Engineer: The site on this TetR family transcriptional regulator C-terminal domain-containing protein mixes small hydrophobic side chains with acids, amides and exposed backbone, along a helix and the following loop. How does a nanobody cover the greasy parts while satisfying the polar ones?

The target is: MCRFAPARQYHFRCPALSTLAARLAPLLWARQWVEIMAESARNPALQQTFIASDIAMRQGIAEIIAQGIVAGEFRHDINTDGMTIMLFALVDGLTGRKAINKDFSVEPDLPAFRDTLRRLLC

The starting nanobody is: EVQLVESGGGLVQPGGSLRLSCAASGYTSSILATGWYRQAPGKGREFVAAITAGGITNYADSVKGRFTISRDNSKNTVYLQMNSLRAEDTAVYYCAAVTSGPPTEIYWGQGTQVTVSS

In silico complex, binder last:
């Protein structure tokens, strides 16, 4: 379990959480993602490419979650497939809002985003 | 559905090297990540290293630079190469694997003893 101990100021890392955030961060800046999703919903030829990419990305995230579980950083009762789906839903929602609203600010290092991941996984 | 068998433990002098093996059998295609833990007498289990099915590695700070985790897909085996061994590395070493669900499961081996004489 990734513990927070503010009184001691120890710099123990949460490497699985950090790896997970780094893998999700590029999706937050994929400005074309909303366009790709909308076209894939309408175009059967693009749907298969999107589905294949989605499956590969979900596998990669599931492996990082499992690494956190095996390292004792994440709690053991996580459904890795279900959690992965929820994390992509979160990222897609943030990306969608950012694509429409230029003043919407979501940074990969935003404490709220990292804290949300921690609370879901730890 | 997954069984893990550790091997390669033994007695070694300080500064020496050992390579541990964790051989997986059963439904090994479900394994997402494999790791090593160790437990010294009178202490709790301590994380050592982990590797994902895709090859991403993670190490405890106490072993970085001395231990290397690796995998051989053809043998369903994960290795822990331990160099520059110290007395503090003396422990029973356990292999653990996390499998895809549902449900997500953690499987443990029975352990292999590593003893570093001081």
């Amino acid at each position: 379990m990734c513990r927070f101990a503010p009184a001691r100021q120890y710099h123990f890392r949460c490497p699985a959480l950090s790896t997970l955030a780094a893998r999700l961060a590029p999706l937050l800046w994929a400005r074309q993602w909303v366009e790709i999703m909308a076209e894939s919903a309408r175009n059967p030829a693009l749907q298969q490419t999107f589905i294949a990419s989605d499956i590969a990305m979900r596998q990669g995230i599931a492996e990082i979650i499992a690494q956190g579980i095996v390292a004792g950083e994440f709690r053991h009762d996580i459904n890795t497939d279900g959690m992965t789906i929820m994390l992509f839903a979160l990222v897609d929602g943030l990306t969608g809002r950012k694509a429409i609203n230029k003043d919407f600010s979501v940074e990969p290092d935003l404490p709220a985003f990292r804290d949300t991941l921690r609370r879901l996984l730890c | 559905e997954v069984q893990l068998v550790e091997s390669g433990g033994g007695l070694v002098q300080p500064g020496g090297s050992l390579r541990l093996s964790c051989a997986a059998s059963g439904y090994t295609s479900s394994i997402l990540a494999t790791g090593w833990y160790r437990q010294a007498p009178g202490k709790g289990r301590e994380f050592v290293a982990a590797i994902t099915a895709g090859g991403i590695t993670n190490y405890a700070d106490s072993v970085k630079g001395r231990f290397t985790i690796s995998r051989d897909n053809s043998k369903n085996t994960v290795y822990l190469q331990m160099n520059s061994l110290r007395a503090e590395d003396t422990a029973v070493y356990y292999c653990a694997a996390v499998t895809s669900g549902p449900p997500t499961e953690i499987y443990w081996g029975q352990g292999t003893q590593v003893t570093v004489s001081s």

Analyst: Every structure and outcome here comes from computer prediction, with no measurement behind it. Numbering runs sequentially along each chain, without an antibody scheme.

Initially, binder Leu32 and Ala33 in CDR1 lie around target Ala66, while CDR2 meets target Glu63 and Gln67. The binder's framework residues Tyr37 and Phe47 cover the helix end near target Ala71, and CDR3 reaches from target Ile69 and Val70 along the loop to Thr80.

Engineer: What does the first trial, T57S in CDR2, do?

Analyst: It is predicted to be neutral, so the starting design remains the current lead. Threonine and serine both only graze target Gln67, suggesting that the methyl group matters little. Next door, binder Asn58 gains a hydrogen bond to target Gln67 and loses contact with target Pro15.

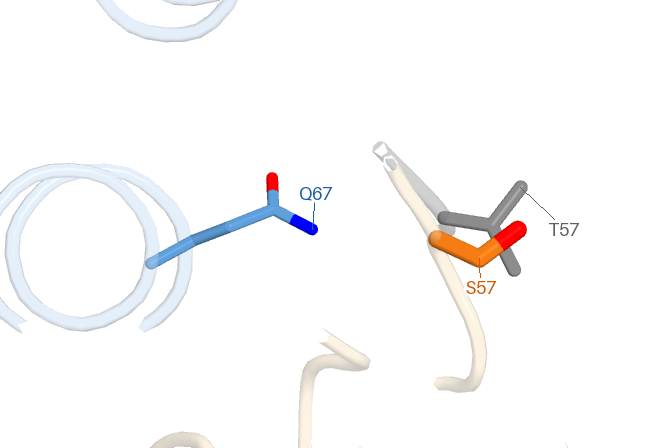
T57S is shown near target Gln67, with the old side chain gray, the new one orange and the target's residues blue. Each close-up shows one of several predicted models, with close polar atoms joined by dashes; the description keeps to bonds found in a majority of the models.

Engineer: And L32S, in CDR1?

Analyst: Computed binding goes down sharply. Binder Leu32 rests against target Glu63, Ala66 and Thr80, whereas the serine variant has no reliable placement. A short polar side chain probably cannot replace that nonpolar cover.

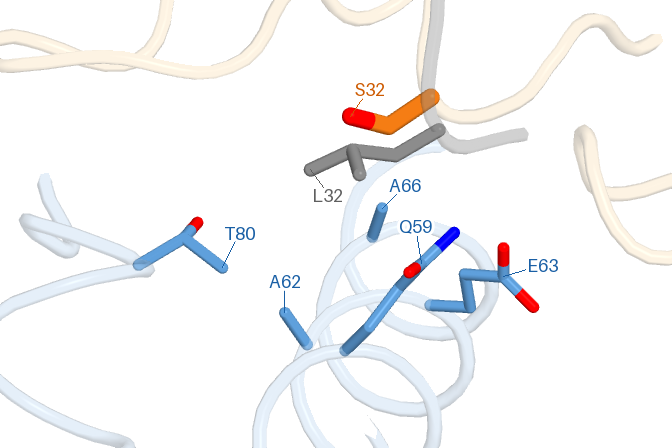
L32S is shown with target Ala62, Glu63, Ala66 and Thr80.

Engineer: How does I56E in CDR2 fare?

Analyst: The swap is predicted to be tolerated, without a gain, and is not kept. The backbone hydrogen bond to target Gln67 survives, and glutamate adds a salt bridge to target Arg23, while binder Asn58 loses target Pro15. That loss, or the cost of taking water away from the charges, may offset the bridge.

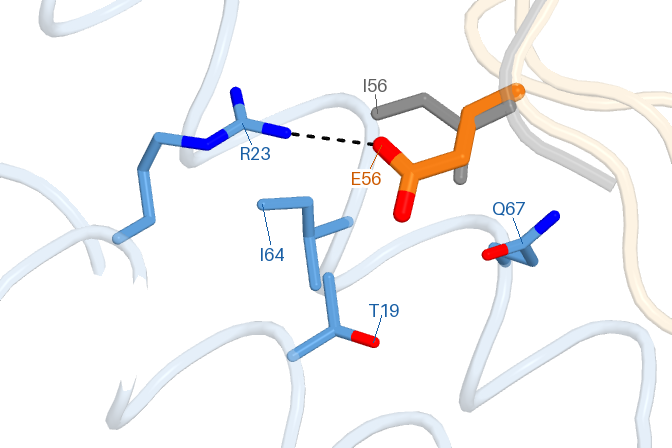
I56E appears beside target Arg23, Ile64 and Gln67.

Engineer: What about G35N+I51L, spanning CDR1 and CDR2?

Analyst: The pair is predicted to impair binding severely. Binder Gly35 only skims target Val70, as binder Ile51 does target Gln67, and the variant's position is uncertain. Asparagine may need room that glycine does not, but neither swap is tested alone.

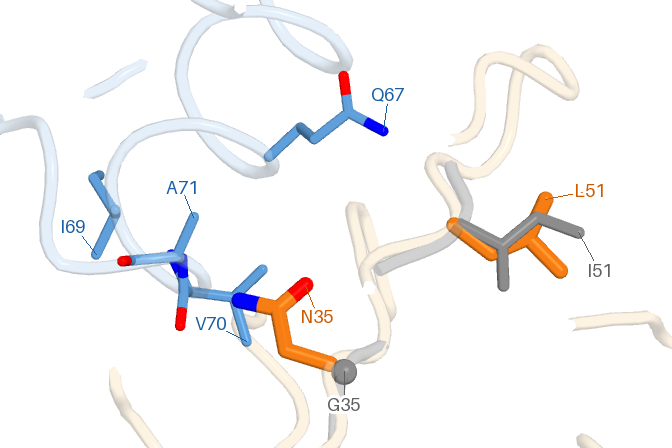
G35N+I51L is overlaid on the earlier design's pose, near target Gln67, Val70 and Ala71.

Engineer: What happens with A53H+S100Y, putting rings into CDR2 and CDR3?

Analyst: This is a much poorer predicted binder. Binder Ala53 and Ser100 make only glancing contact with target Glu63 and Thr80, respectively. With no dependable arrangement for the variant, the contacts do not explain the drop.

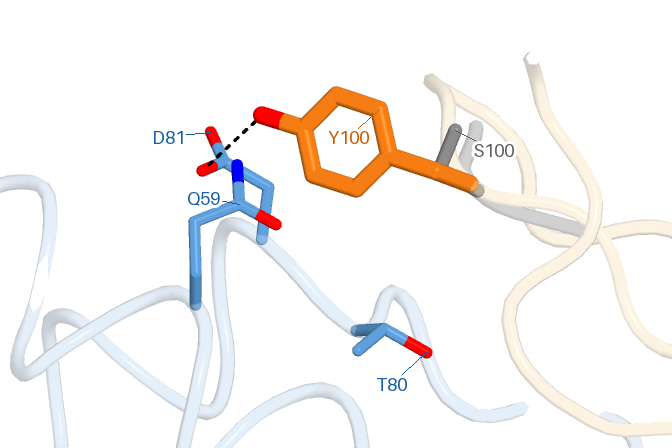
S100Y is drawn with target Gln59, Thr80 and Asp81.

Engineer: And acids in those loops, A50E+S100D?

Analyst: They are predicted to be strongly deleterious, leaving no trustworthy pose. Binder Ala50 lies at the edge of contact with target Gln67 and Val70, where glutamate might bury an unpaired charge. Binder Ser100 borders target Thr80, so aspartate might be repelled by the adjacent target Asp81. Either swap could be responsible.

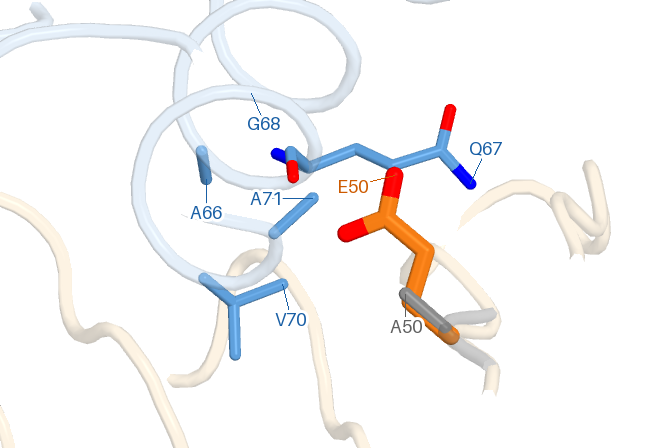
A50E is superimposed on the earlier design's pose, beside target Gln67, Val70 and Ala71.

Engineer: How about N58Y+A96T, also in CDR2 and CDR3?

Analyst: Computed binding goes down. Binder Asn58 sits against target Pro15 and Gln67, and binder Ala96 just reaches target Val70. Both replacements are larger, so crowding is plausible, though the variant cannot be placed well enough to tell.

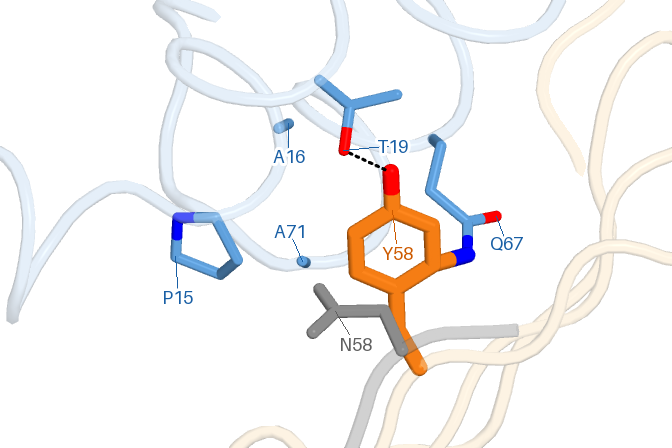
N58Y is shown among target Pro15, Thr19, Gln67 and Ala71.

Engineer: What does A53Y do in CDR2?

Analyst: It is predicted to improve binding, and this design becomes the current lead. Where alanine hardly reaches target Glu63, tyrosine lies against it, probably covering the nonpolar stem of the glutamate. The earlier loss with histidine here may therefore reflect that ring's different chemistry or the accompanying S100Y.

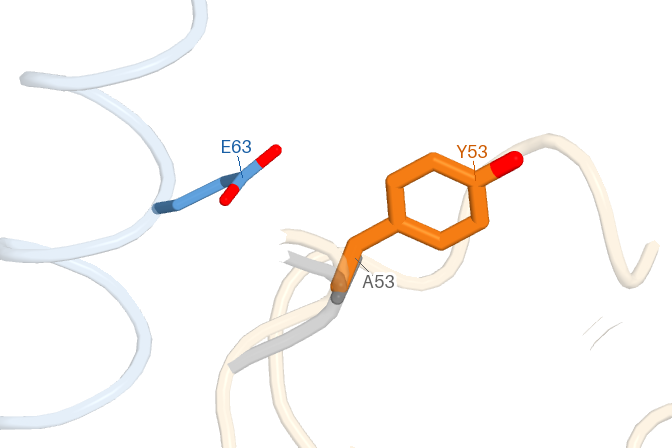
A53Y appears next to target Glu63.

Engineer: On that design, what comes of P102Y+T104S in CDR3?

Analyst: The pair is predicted to be advantageous, and both swaps carry forward. Binder Pro102 has no consistent contact, while tyrosine there leans on target Asn79. Binder Thr104 hydrogen-bonds to the backbone of target Ile78 and Thr80, and serine concentrates its bonding on that threonine. The added aromatic surface may help, but the credit cannot be divided.

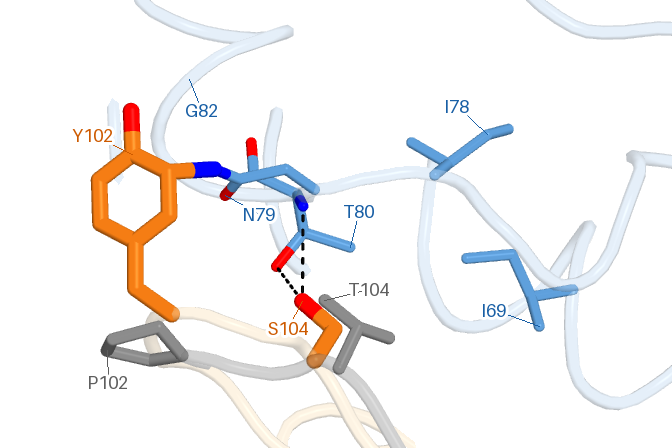
P102Y+T104S is shown with target Ile78, Asn79 and Thr80.

Engineer: What about L32Q+G35V, both in CDR1?

Analyst: Together they are predicted to be very damaging, and no convincing complex emerges. Binder Leu32 now spans target Ala62, Glu63, Ala66 and Thr80, a patch that may not suit a polar amide. Valine could also crowd target Val70, which binder Gly35 only brushes.

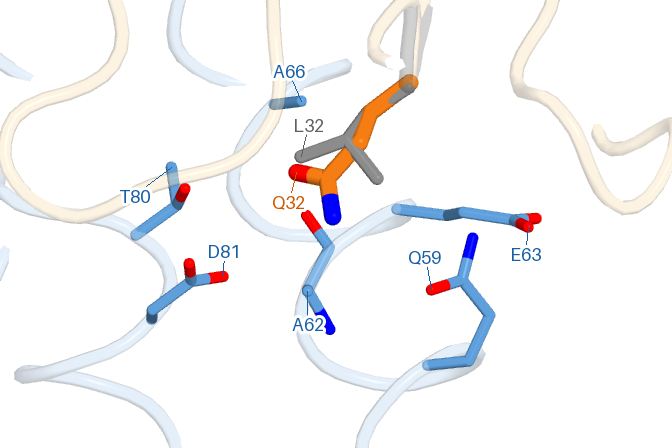
L32Q is laid onto the earlier design's pose, with target Ala62, Glu63, Ala66 and Thr80.

Engineer: And N58D+T99K, in CDR2 and CDR3?

Analyst: Computed binding goes up, making this the current lead. Binder position 58 shifts its contact from target Gln67 to Pro15, while binder Lys99, like the threonine before it, scarcely meets target Thr80. Elsewhere, the backbone of binder Ala50 gains a hydrogen bond to target Gln67, and binder Ser104 loses one to target Thr80. A subtle reseating may explain the gain, which belongs to the pair.

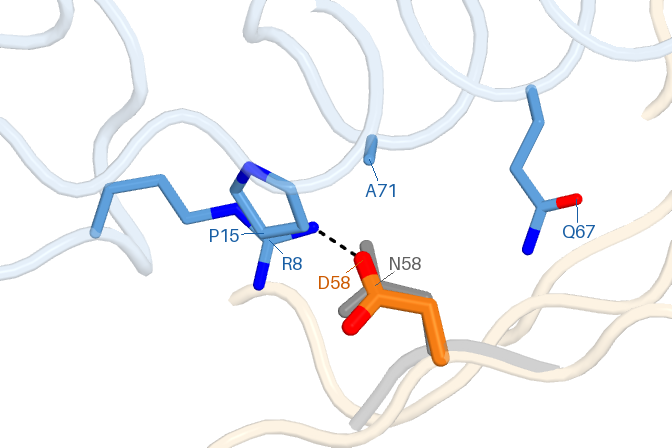
N58D is drawn with target Arg8, Pro15, Gln67 and Ala71.

Engineer: How does A50H in CDR2 turn out?

Analyst: It gives a far poorer predicted binder. Binder Ala50 nestles against target Gln67 and bonds to it through the backbone, but the histidine variant finds no clear seat. As with the earlier glutamate, the side chain may simply be too large.

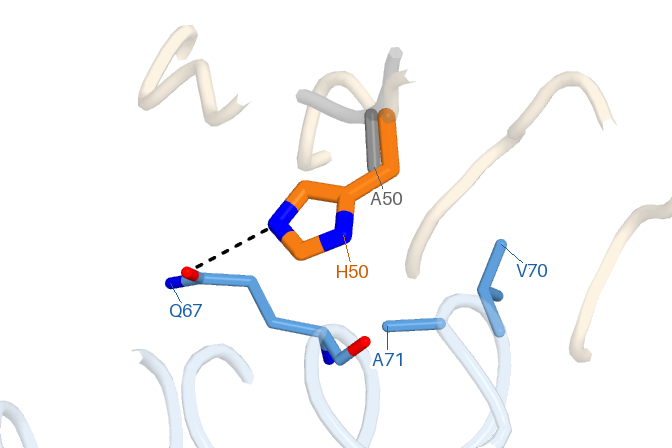
A50H appears with target Gln67, Val70 and Ala71.

Engineer: What about Y102H in CDR3?

Analyst: That swap is predicted to be neutral, so tyrosine stays. Tyrosine contacts target Ile78 and Asn79, whereas histidine rests on the asparagine and hydrogen-bonds to it. The polar bond may compensate for the smaller ring.

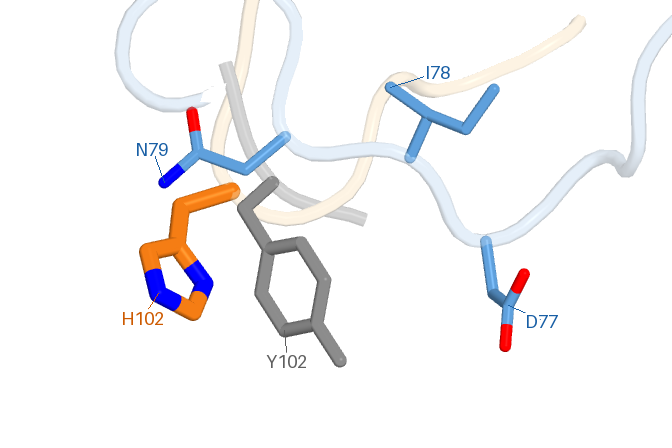
Y102H is shown beside target Asp77, Ile78 and Asn79.

Engineer: And V98W, in the same loop?

Analyst: It is predicted to impair binding greatly. Binder Val98 fits against target Ala66, Ile69 and Val70, and with tryptophan the docking becomes uncertain. This hydrophobic patch probably lacks room for an indole ring.

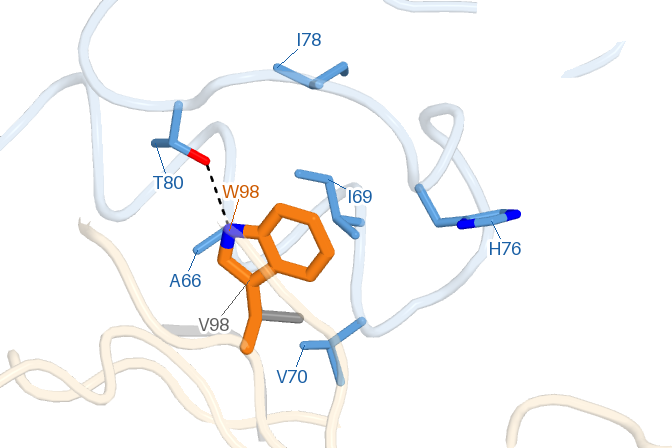
V98W is drawn among target Ala66, Ile69, Val70 and Ile78.

Engineer: What follows from A33L+I56Y, in CDR1 and CDR2?

Analyst: Computed binding falls steeply, with no well-defined pose. Binder Ala33 sits against target Ala66 and Gln67, while binder Ile56 contacts target Ile64 and bonds through its backbone to target Gln67. Leucine may push the helix away, although tyrosine could contribute too.

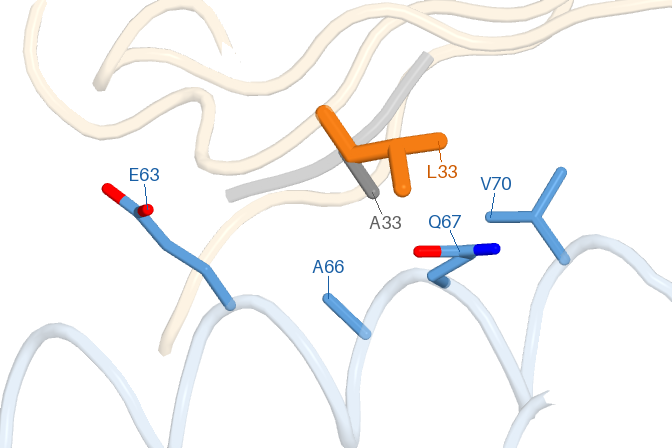
A33L appears with target Glu63, Ala66, Gln67 and Val70.

Engineer: How about L32M+I56D, in those same loops?

Analyst: The combination is predicted to be highly deleterious. Yet methionine keeps leucine's contacts with target Ala62, Glu63, Ala66 and Thr80. Aspartate retains the backbone bond to target Gln67 and trades contact with target Ile64 for a salt bridge to target Arg23. Lost nonpolar contact or methionine's flexibility might matter, but the contacts do not account for so large a drop.

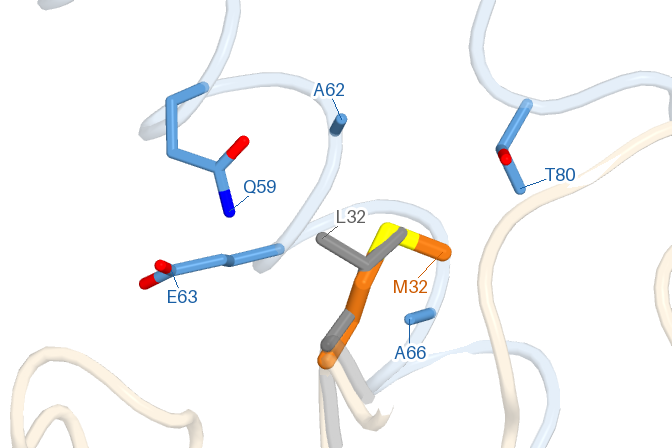
L32M is shown with target Ala62, Glu63, Ala66 and Thr80.

Engineer: And A33V+I56S?

Analyst: This is a much poorer predicted binder. Valine keeps target Ala66 but exchanges target Gln67 for Val70. Serine gives up target Ile64 and the backbone bond to target Gln67.

Elsewhere, binder Tyr37 gains packing against target Val70 but loses its bond to the backbone of target Ala71. Target Glu63 gains a hydrogen bond from binder Thr52 and loses binder Leu32, and binder Ala50 no longer bonds to target Gln67. Loosening around that glutamine is a plausible cause, through either swap.

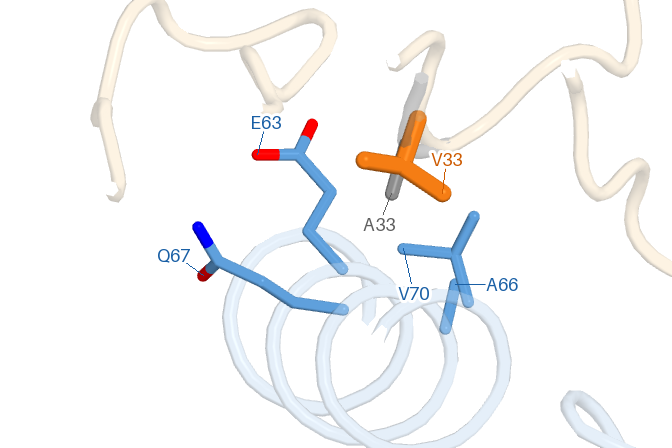
A33V is drawn beside target Glu63, Ala66, Gln67 and Val70.

Engineer: What does L32G do in CDR1?

Analyst: It is predicted to impair binding and is not kept. Leucine's broad contact dwindles to a faint touch on target Glu63 and Ala66. Binder Pro103 picks up target Asp77, and binder Ser104 regains a hydrogen bond to target Thr80. These may cushion the loss, which is milder than serine's, though that trial uses a different parent design.

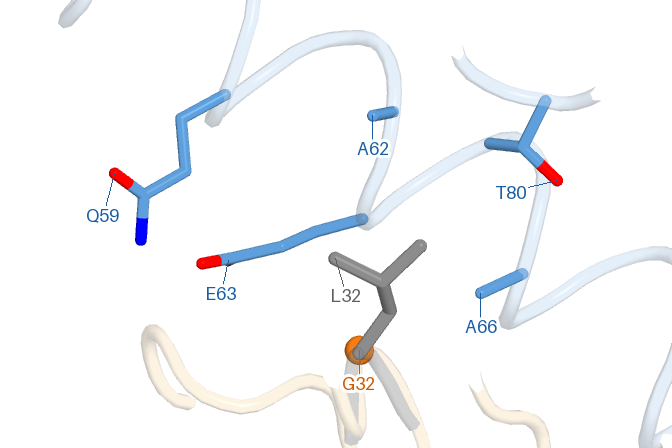
L32G appears with target Ala62, Glu63, Ala66 and Thr80.

Engineer: Which design comes out best overall?

Analyst: The one carrying A53Y+N58D+T99K+P102Y+T104S. It is a far better predicted binder than the start, with moderate confidence in its modelled interface.

Its sequence is: EVQLVESGGGLVQPGGSLRLSCAASGYTSSILATGWYRQAPGKGREFVAAITYGGITDYADSVKGRFTISRDNSKNTVYLQMNSLRAEDTAVYYCAAVKSGYPSEIYWGQGTQVTVSS

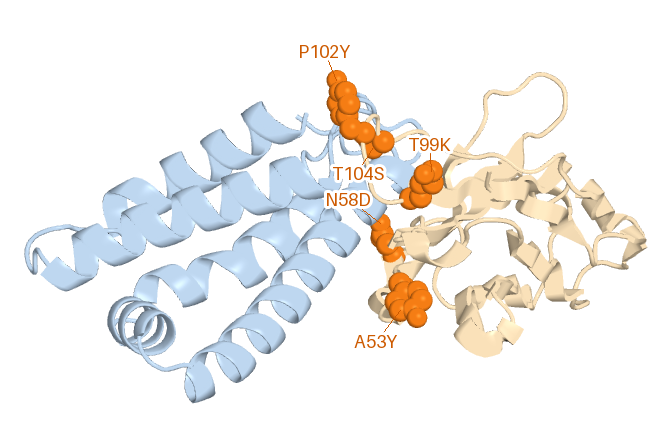
The whole final complex is shown with the target pale blue, the binder pale orange and the side chains that differ from the start as orange spheres.

Engineer: So what does this target want from a binder?

Analyst: The predictions favor a compact, nonpolar face against the helix. That means binder Leu32 over target Ala62 and Ala66, binder Val98 against target Ile69 and Val70, and a small alanine at binder position 50. Binder Ala33 and Gly35 probably need to stay small too, though that evidence comes from paired swaps.

Around this core, the CDR2 backbone hydrogen-bonds to target Glu63 and Gln67, and binder Ser104 ends up bonded to the backbone of target His76 and Ile78. Binder Tyr37, Phe47 and Ile106 cover the helix end and loop, with no alternatives tested.

Rings are favored at particular edge positions: binder Tyr53 on target Glu63, and tyrosine or histidine at binder position 102 on target Asn79. Binder Asp58 and Lys99 are supported only together. The predictions argue against shrinking binder Leu32 or making it polar, against adding bulk at binder positions 50 and 98, and against counting on a salt bridge to target Arg23, which brings no computed gain in either design that forms it.